Biochemist: The target is a polymerase beta nucleotidyltransferase domain-containing protein from the Microgenomates group.

Target sequence: MNINIDTKKLQDICETYDISYLGLFGSYAIGQEREDSDVDLLVDFNNTKSLLEKGRVLIELQNLFNREVDLVSRKNIKPSLKPFINNQLITLYGEK

Starting antibody Fv, numbered sequentially along each chain: VH: EVQLQQSGTVLARPGASVKMSCKASGYDFTGSYMHWVKQRPGQGLEWIGTIKAGNGKTSYNQKFKGKAKLTAVTSASTAYMEVSSLTNEDSAVYYCTRRNVTIRGIRTYWGQGTSVTVSS VL: DVLMTQTPLSLPVSLGDQASISCRSSQSVVRYNGKDYLEWYLQKPGQSPKLLIYKASNRLSGVPDRFSGSGSGTDFTLKISRVEAEDLGVYYCFQYLKGYTFGGGTKLEIK

In silico complex, binder last:
């Protein structure tokens, strides 16, 4: 994992928004990231979130990583993405 | 203030090599990538490759593999590019450039360019 | 390798005209999430290139609003609504999804 973030702030965000799981995939997870790569995150929530709440989570995570974040909900994984995500997922918060 | 200061004009003979430098200041050189770009007179921009200064990992445009070699010396905050087996096609201005990425977008910083002329 | 083709190669205009520059990639430069890894640069004579637009349509801070980028996937356009003298130079599109590739350039010049 080639990403350096404030783990305390990550934990605070996850607790505030009732995140049950947050995992890293994509170029940062497999060590192929470039300085201009976006961060790919898989998220699961303990309860249903509104679009506004999800938007706030995205903003908080983007501020944490100081770059664009592509946030994918486990409920909304396209079948074509499942092998891509499952083969490289690194846990940042919670349990699968 | 980010500054990228490149070495001076080079006159070289066919078959020789040239090693040019890009001295960086004003940011975390060790934690960053440096990119190199070629521009022939009156021609467009060509991306050559990039290096992560802290670990020396490189990525090259396939066209330039074996032609260009990127290195960095972190204690001197300096990136280098060596171009080998020079021909007239290597006559160009070579830029070093940095891409600084944040949530607010990308900022780019460019050196002034190093002019290389290859003639017999 | 991703090839980037710009048209036209030269675009003569009068000041105040609209200008439109096309960029086509040989492969899609959009990610699964709809983000296009496509930038537009301007290089004025005797200067290093300057970034204008990132992610296809986002103007960098300080870039005039007469510049707009559009398109997705393989077809992209840069438009200048009212060309000013400071806009003259060579425009390059640039992709960074699959390696790094500049387009061939479009010279914006006075008729």
């Amino acid at each position: 994992m080639n990403i350096n973030i404030d783990t305390k702030k990550l934990q605070d965000i996850c607790e505030t928004y009732d995140i049950s799981y947050l995992g890293l995939f994509g170029s940062y997870a497999i060590g192929q990231e470039r300085e201009d790569s976006d961060v790919d995150l898989l998220v699961d929530f303990n309860n249903t979130k509104s679009l506004l709440e999800k938007g706030r989570v995205l903003i908080e995570l983007q501020n944490l990583f100081n770059r664009e974040v592509d946030l994918v909900s486990r409920k909304n994984i396209k079948p074509s993405l499942k092998p891509f995500i499952n083969n490289q997922l690194i846990t940042l918060y919670g349990e699968k | 203030e980010v500054q990228l200061q490149q070495s001076g004009t080079v006159l070289a003979r066919p078959g020789a090599s040239v090693k040019m430098s890009c001295k960086a200041s004003g940011y975390d050189f060790t934690g960053s990538y440096m990119h190199w770009v070629k521009q022939r007179p009156g021609q467009g921009l060509e991306w050559i490759g990039t290096i992560k200064a802290g670990n020396g990992k490189t990525s090259y445009n396939q066209k330039f593999k074996g032609k260009a070699k990127l290195t960095a010396v972190t204690s001197a905050s300096t990136a280098y590019m060596e171009v080998s087996s020079l021909t007239n096609e290597d006559s160009a201005v070579y830029y070093c450039t940095r891409r600084n990425v944040t949530i607010r977008g990308i900022r780019t910083y460019w050196g002034q360019g190093t002019s290389v002329t290859v003639s017999s | 390798d991703v090839l980037m083709t710009q048209t036209p190669l030269s675009l003569p205009v009068s000041l105040g005209d609209q200008a439109s520059i096309s960029c086509r990639s040989s492969q899609s430069v959009v990610r699964y999430n709809g983000k296009d890894y496509l930038e537009w640069y301007l290089q004025k004579p005797g200067q290093s290139p300057k970034l204008l637009i990132y992610k296809a349509s986002n103007r960098l801070s300080g870039v005039p609003d007469r510049f707009s980028g559009s398109g997705s996937g393989t077809d992209f356009t840069l438009k200048i609504s009212r060309v000013e003298a400071e806009d003259l130079g060579v425009y390059y599109c640039f992709q960074y999804l699959k390696g790094y590739t500049f387009g061939g350039g479009t010279k914006l010049e006075i008729k």

Structural biologist: Every structure and effect here is computed, and none has been confirmed by experiment.

Biochemist: Heavy S32 grazes target E35, heavy I103 rests against target Q62 and R67, and light R31 forms salt bridges with target D40 and D70. Do heavy S32V, heavy I103T and light R31N together compromise predicted recognition?

Structural biologist: Yes, severely, and no reliable pose emerges. Losing the arginine's charge beside two aspartates is a plausible cause, but the three effects can't be separated.

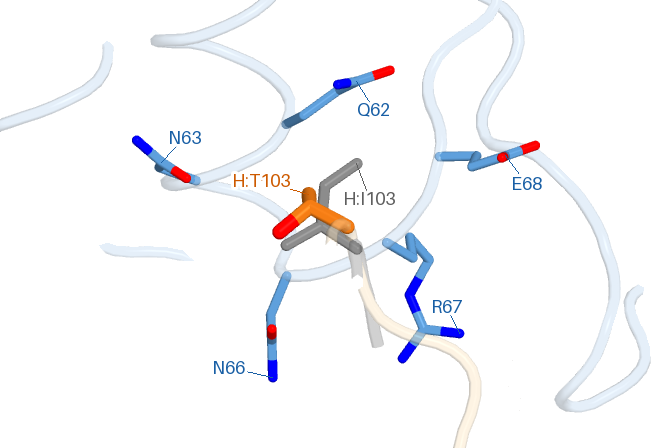
Heavy I103T near target Q62, N66 and R67, with the old side chain gray, the new one orange and the target's residues blue. In every panel, a dashed line is a polar contact in that particular model; the text goes by what most predictions agree on, which may be fewer bonds.

Biochemist: Heavy V101 in CDR-H3 lies against target D36. Does modelled binding survive V101T intact?

Structural biologist: Yes, and it improves, making this the running best. The threonine keeps that contact, reaches target R67 and forms a backbone-to-backbone hydrogen bond with target E35. Heavy S32, R98 and N100 also engage E35, though a few contacts elsewhere lapse. A polar side chain of valine's shape probably suits this charged loop better.

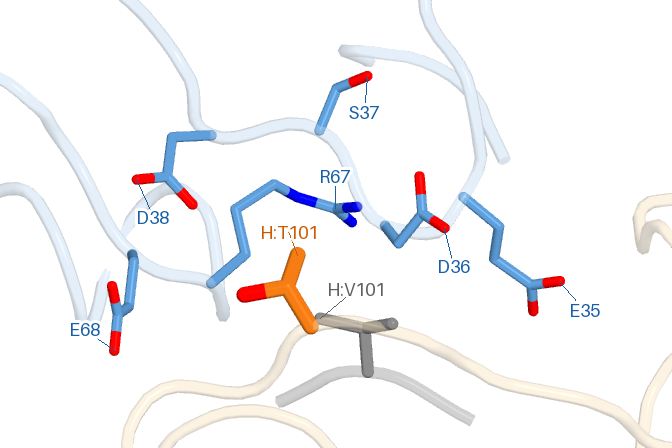
Heavy V101T with target E35, D36, R67 and E68.

Biochemist: Heavy I106 and light Y96 both touch target D36, and Y96's backbone bonds to target R34. Light Y100 hydrogen-bonds to both. Is predicted binding preserved, improved or reduced following heavy I106M, light Y96I and light Y100W?

Structural biologist: Reduced. The methionine still touches D36, but neither new light-chain residue holds a steady target contact. The tyrosines may fit this loop in a way their replacements can't, though no single edit can be blamed.

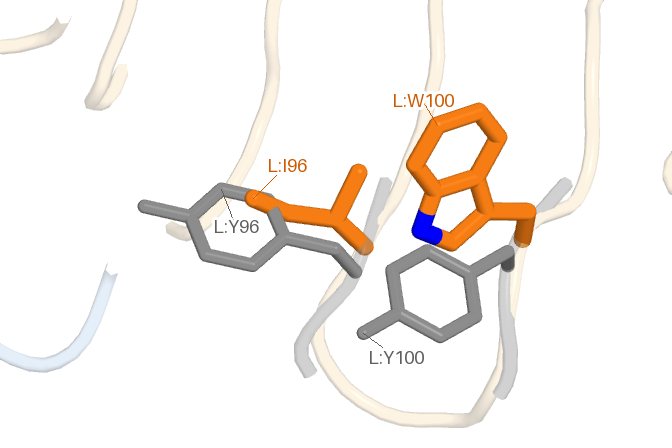
Light Y100W and Y96I, with the old binder laid onto the new pose and no target residue close enough to draw.

Biochemist: Heavy T102 brushes target N66, R67 and E68, light Y37 skims target R34, S37 and D38, and light Y96 sits against target R34 and D36. Do heavy T102S, light Y37E and light Y96L leave computed affinity intact?

Structural biologist: No, it drops sharply, with no dependable pose. A glutamate near target D38 could be repelled, and Y96's ring is gone again, but either explanation is an inference.

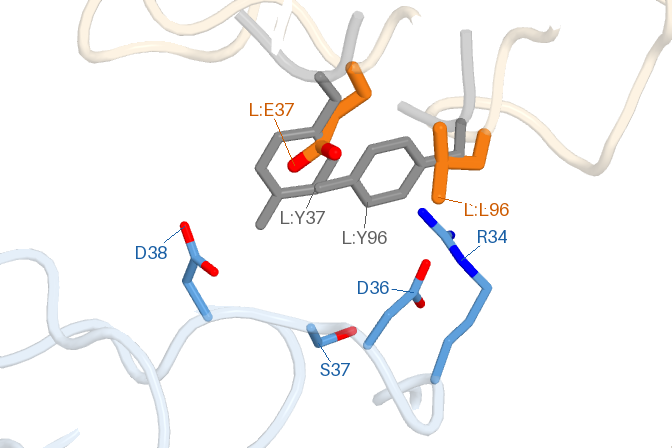
Light Y96L and Y37E with target R34, D36, S37 and D38.

Biochemist: Heavy G31 in CDR-H1 has no stable contact with the target. Any predicted benefit from G31R?

Structural biologist: No benefit, no harm. The arginine finds no lasting partner either, so it probably lies outside the working interface. The running best keeps glycine.

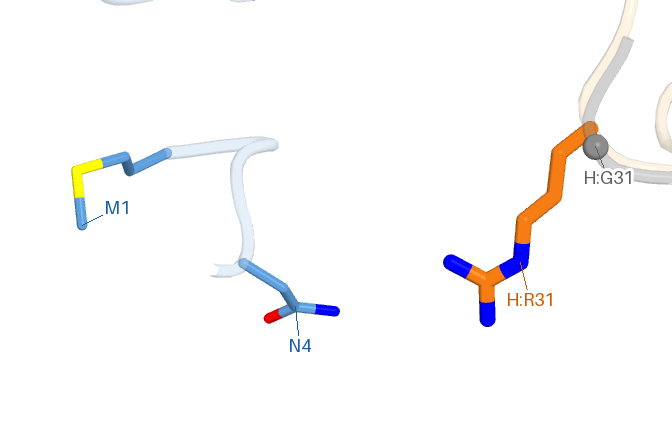
Heavy G31R with target M1 and N4.

Biochemist: Heavy R98 in CDR-H3 makes a salt bridge with target E35. Does R98F compromise modelled recognition?

Structural biologist: Yes, badly, and the antibody can't be placed with confidence. Phenylalanine has no charge to offer the glutamate, and it may also disturb the base of the CDR loop.

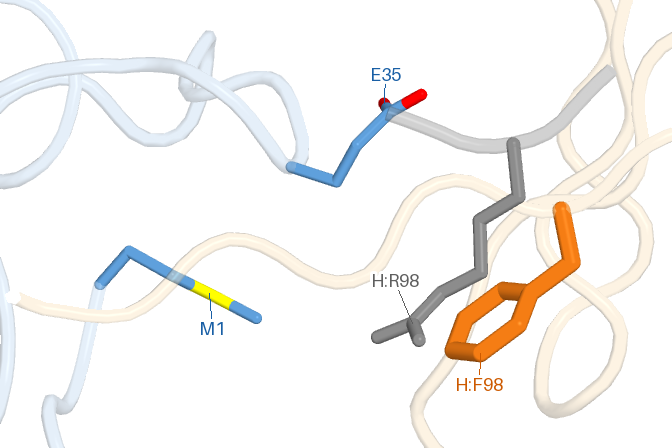
Heavy R98F with target M1 and E35.

Biochemist: Heavy G105, further along CDR-H3, only grazes target E68. Does predicted binding survive G105K intact?

Structural biologist: No, it weakens greatly, and the pose is uncertain. Lysine beside glutamate looks attractive, so the contacts don't explain this. The loop may need glycine's small size or backbone freedom.

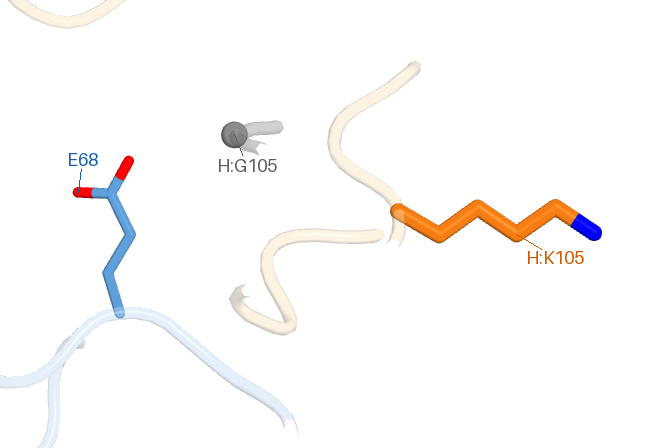
Heavy G105K near target E68, with the variant laid onto the earlier design's pose.

Biochemist: Light Y100 in CDR-L3 leans on target R34 and D36 and hydrogen-bonds to both. Is computed binding preserved, improved or reduced following light Y100E?

Structural biologist: Greatly reduced, with no trustworthy pose. Glutamate might pair with R34, but it gives up the ring and brings negative charge close to D36. Tyrosine can probably serve both neighbors because it is polar yet neutral.

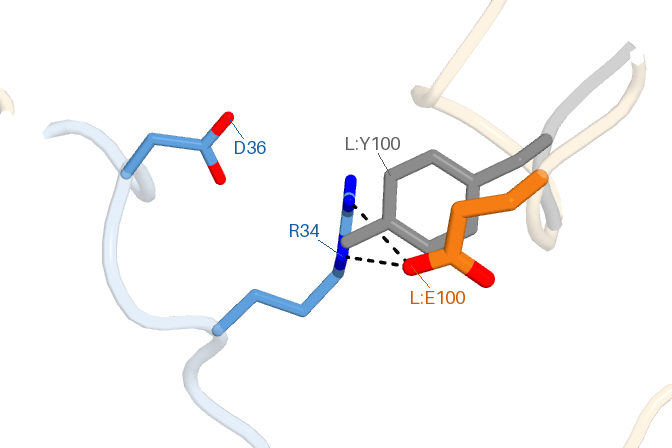
Light Y100E with target R34 and D36.

Biochemist: Light R31 in CDR-L1 pairs with target D40 and D70. Does R31G alone leave predicted affinity intact?

Structural biologist: No, it drops, and no convincing pose remains. Glycine can't form those salt bridges. Together with the earlier variant containing R31N, this suggests the acidic patch wants a positive partner here.

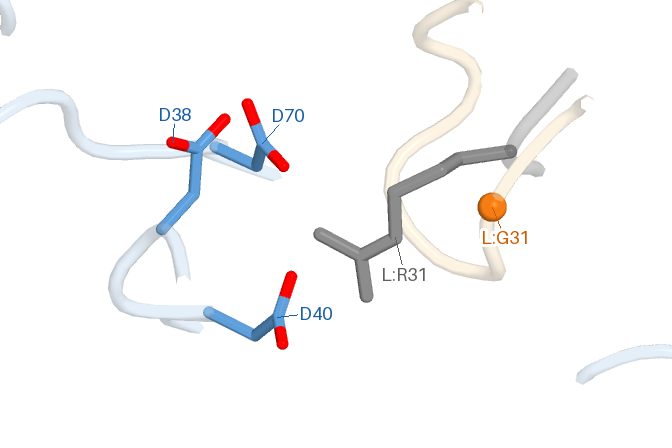
Light R31G with target D38, D40 and D70, the variant laid onto the earlier design's pose.

Biochemist: Heavy K52 has no steady target contact, heavy T101 meets target E35, D36 and R67, and heavy I106 touches target D36. Any modelled benefit from heavy K52F, T101N and I106H together?

Structural biologist: None. The set is a major liability and yields no reliable pose. Asparagine lacks the beta branch that valine and threonine share, which might matter at 101, but the other edits could equally be responsible.

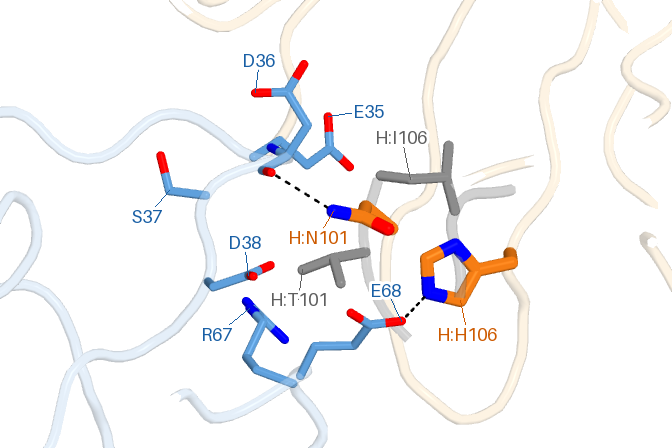
Heavy T101N and I106H with target E35, D36, R67 and E68.

Biochemist: Heavy I103 in CDR-H3 lies against target Q62, N66 and R67. Does I103P compromise predicted recognition?

Structural biologist: No, recognition improves, and this becomes the running best. Proline stays against Q62 and N66, and its backbone hydrogen-bonds to Q62. Light N33 gains target V72, while light R31 and K35 lose their bridges to target D70, and light Y32 its hydrogen bond to target D40. The ring may hold CDR-H3 in a shape that suits the end of this target helix.

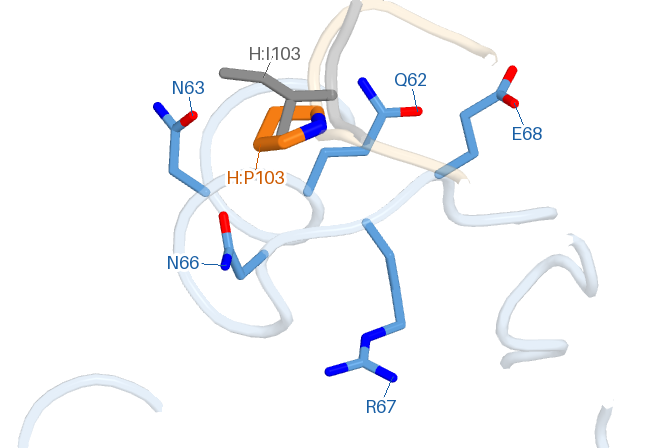
Heavy I103P with target Q62, N63, N66 and R67.

Biochemist: Light Y32 in CDR-L1 nestles against target F25, D40 and F84. Does computed binding survive Y32L intact?

Structural biologist: No, it weakens considerably. Leucine touches target L81 and F84 but misses F25 and D40, and neighboring light N33 trades target V72 for D40 and D70. With the rest of the antibody as it stands, the smaller side chain seems to fill this partly hydrophobic patch less well.

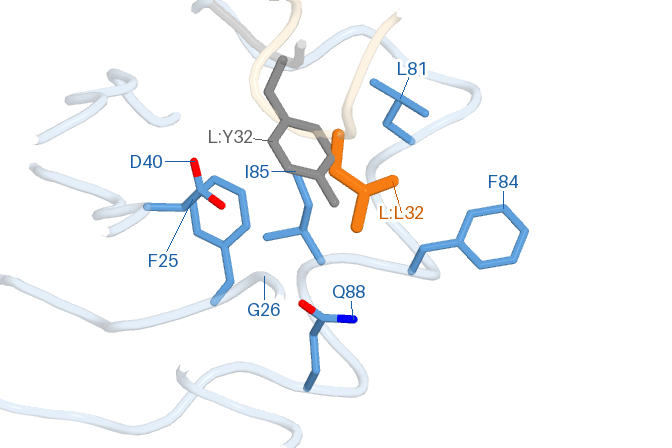
Light Y32L with target F25, D40, L81 and F84.

Biochemist: Heavy N100 touches target E35, heavy R104 has no lasting contact, and light Y32 again starts against target F25, D40 and F84. Is predicted binding preserved, improved or reduced following heavy N100Y, heavy R104G and light Y32L?

Structural biologist: Improved, so all three enter the running best. Heavy Y100 lies against E35, heavy G104 makes no steady contact, and light L32 touches target L81. Heavy Y33 regains its packing on E35, and heavy P103 reaches target R67. Since Y32L alone is harmful, the heavy-chain edits apparently offset it or change its setting. A broader surface against E35 or a freer loop could help, but neither edit is isolated.

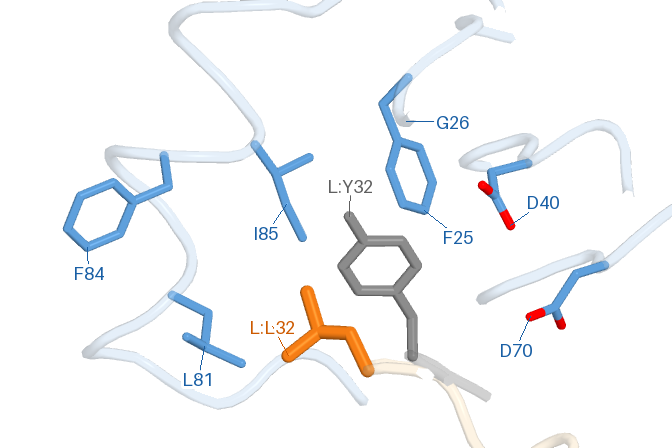
Light Y32L with target F25, D40, L81 and F84.

Biochemist: Heavy G31 still has no steady partner on the target. Does G31K leave modelled affinity intact?

Structural biologist: Yes, essentially intact, and the running best is unchanged. Like arginine, lysine makes no stable contact there. Positive charge seems to add little without an acid in reach.

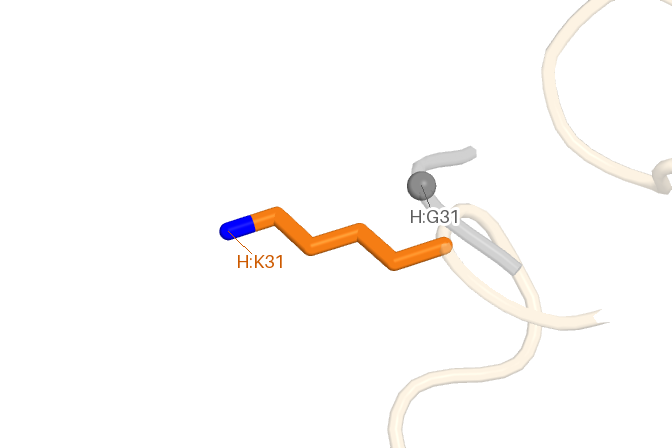
Heavy G31K, with no target residue close enough to draw.

Biochemist: Heavy P103 rests on target Q62, N66 and R67. Any predicted benefit from P103K?

Structural biologist: None. It's a serious liability. Lysine contacts Q62 and hydrogen-bonds to target N63, but no longer rests on N66 or R67, and heavy T101 loses a hydrogen bond to target E68. A long, flexible, positive side chain near R67 probably fits less well than compact isoleucine or proline.

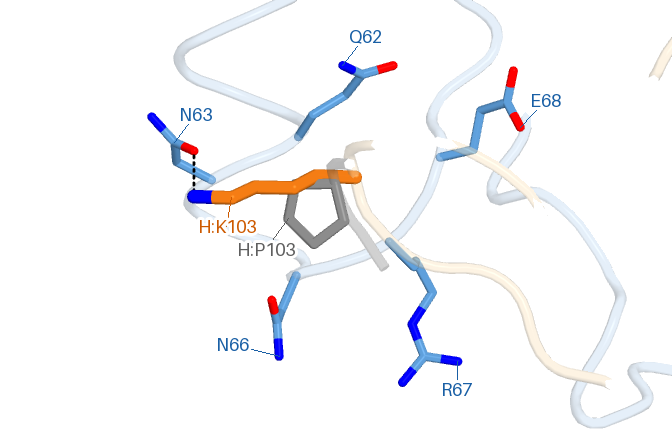
Heavy P103K with target Q62, N63, N66 and R67.

Biochemist: Which design is best overall?

Structural biologist: The one carrying heavy N100Y, V101T, I103P and R104G with light Y32L. Its predicted binding is far better than the starting antibody's, though the modelled interface is only moderately certain.

Its sequence: VH: EVQLQQSGTVLARPGASVKMSCKASGYDFTGSYMHWVKQRPGQGLEWIGTIKAGNGKTSYNQKFKGKAKLTAVTSASTAYMEVSSLTNEDSAVYYCTRRYTTPGGIRTYWGQGTSVTVSS VL: DVLMTQTPLSLPVSLGDQASISCRSSQSVVRLNGKDYLEWYLQKPGQSPKLLIYKASNRLSGVPDRFSGSGSGTDFTLKISRVEAEDLGVYYCFQYLKGYTFGGGTKLEIK

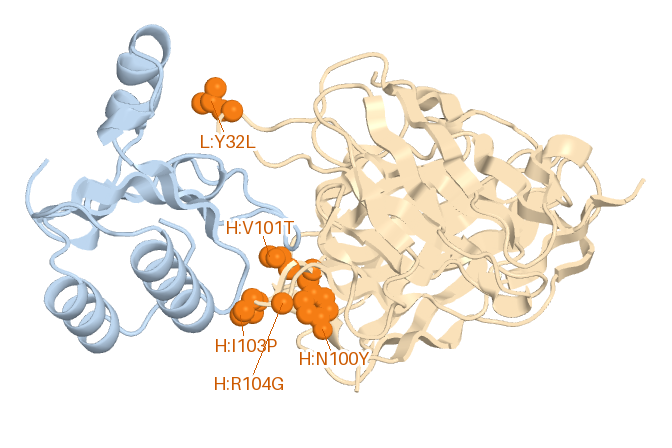
The whole final complex, with the target pale blue, the binder pale orange and the side chains that differ from the start as orange spheres.

Biochemist: What does this target want from a binder?

Structural biologist: The predictions favor positive side chains placed directly against its acids: heavy R98 at target E35, heavy R99 at target D36, light R31 at target D38 and D40, and light K55 at target D38 and E68. Of these, only R98 and R31 are probed by edits. Tyrosines at light 96 and 100 suit target R34 and D36.

In CDR-H3, they favor a small, polar threonine at heavy 101, between target E35 and E68, a compact proline at heavy 103 against target Q62, N66 and R67, and glycine at heavy 105. Light 32 faces the hydrophobic patch around target L81, where leucine fares well only in company with heavy N100Y and R104G.

They argue against removing the arginines at heavy 98 and light 31, putting an acid at light 100, or introducing lysine at heavy 103 or 105. Extra charge at heavy 31, which has no target partner, is expected to gain nothing.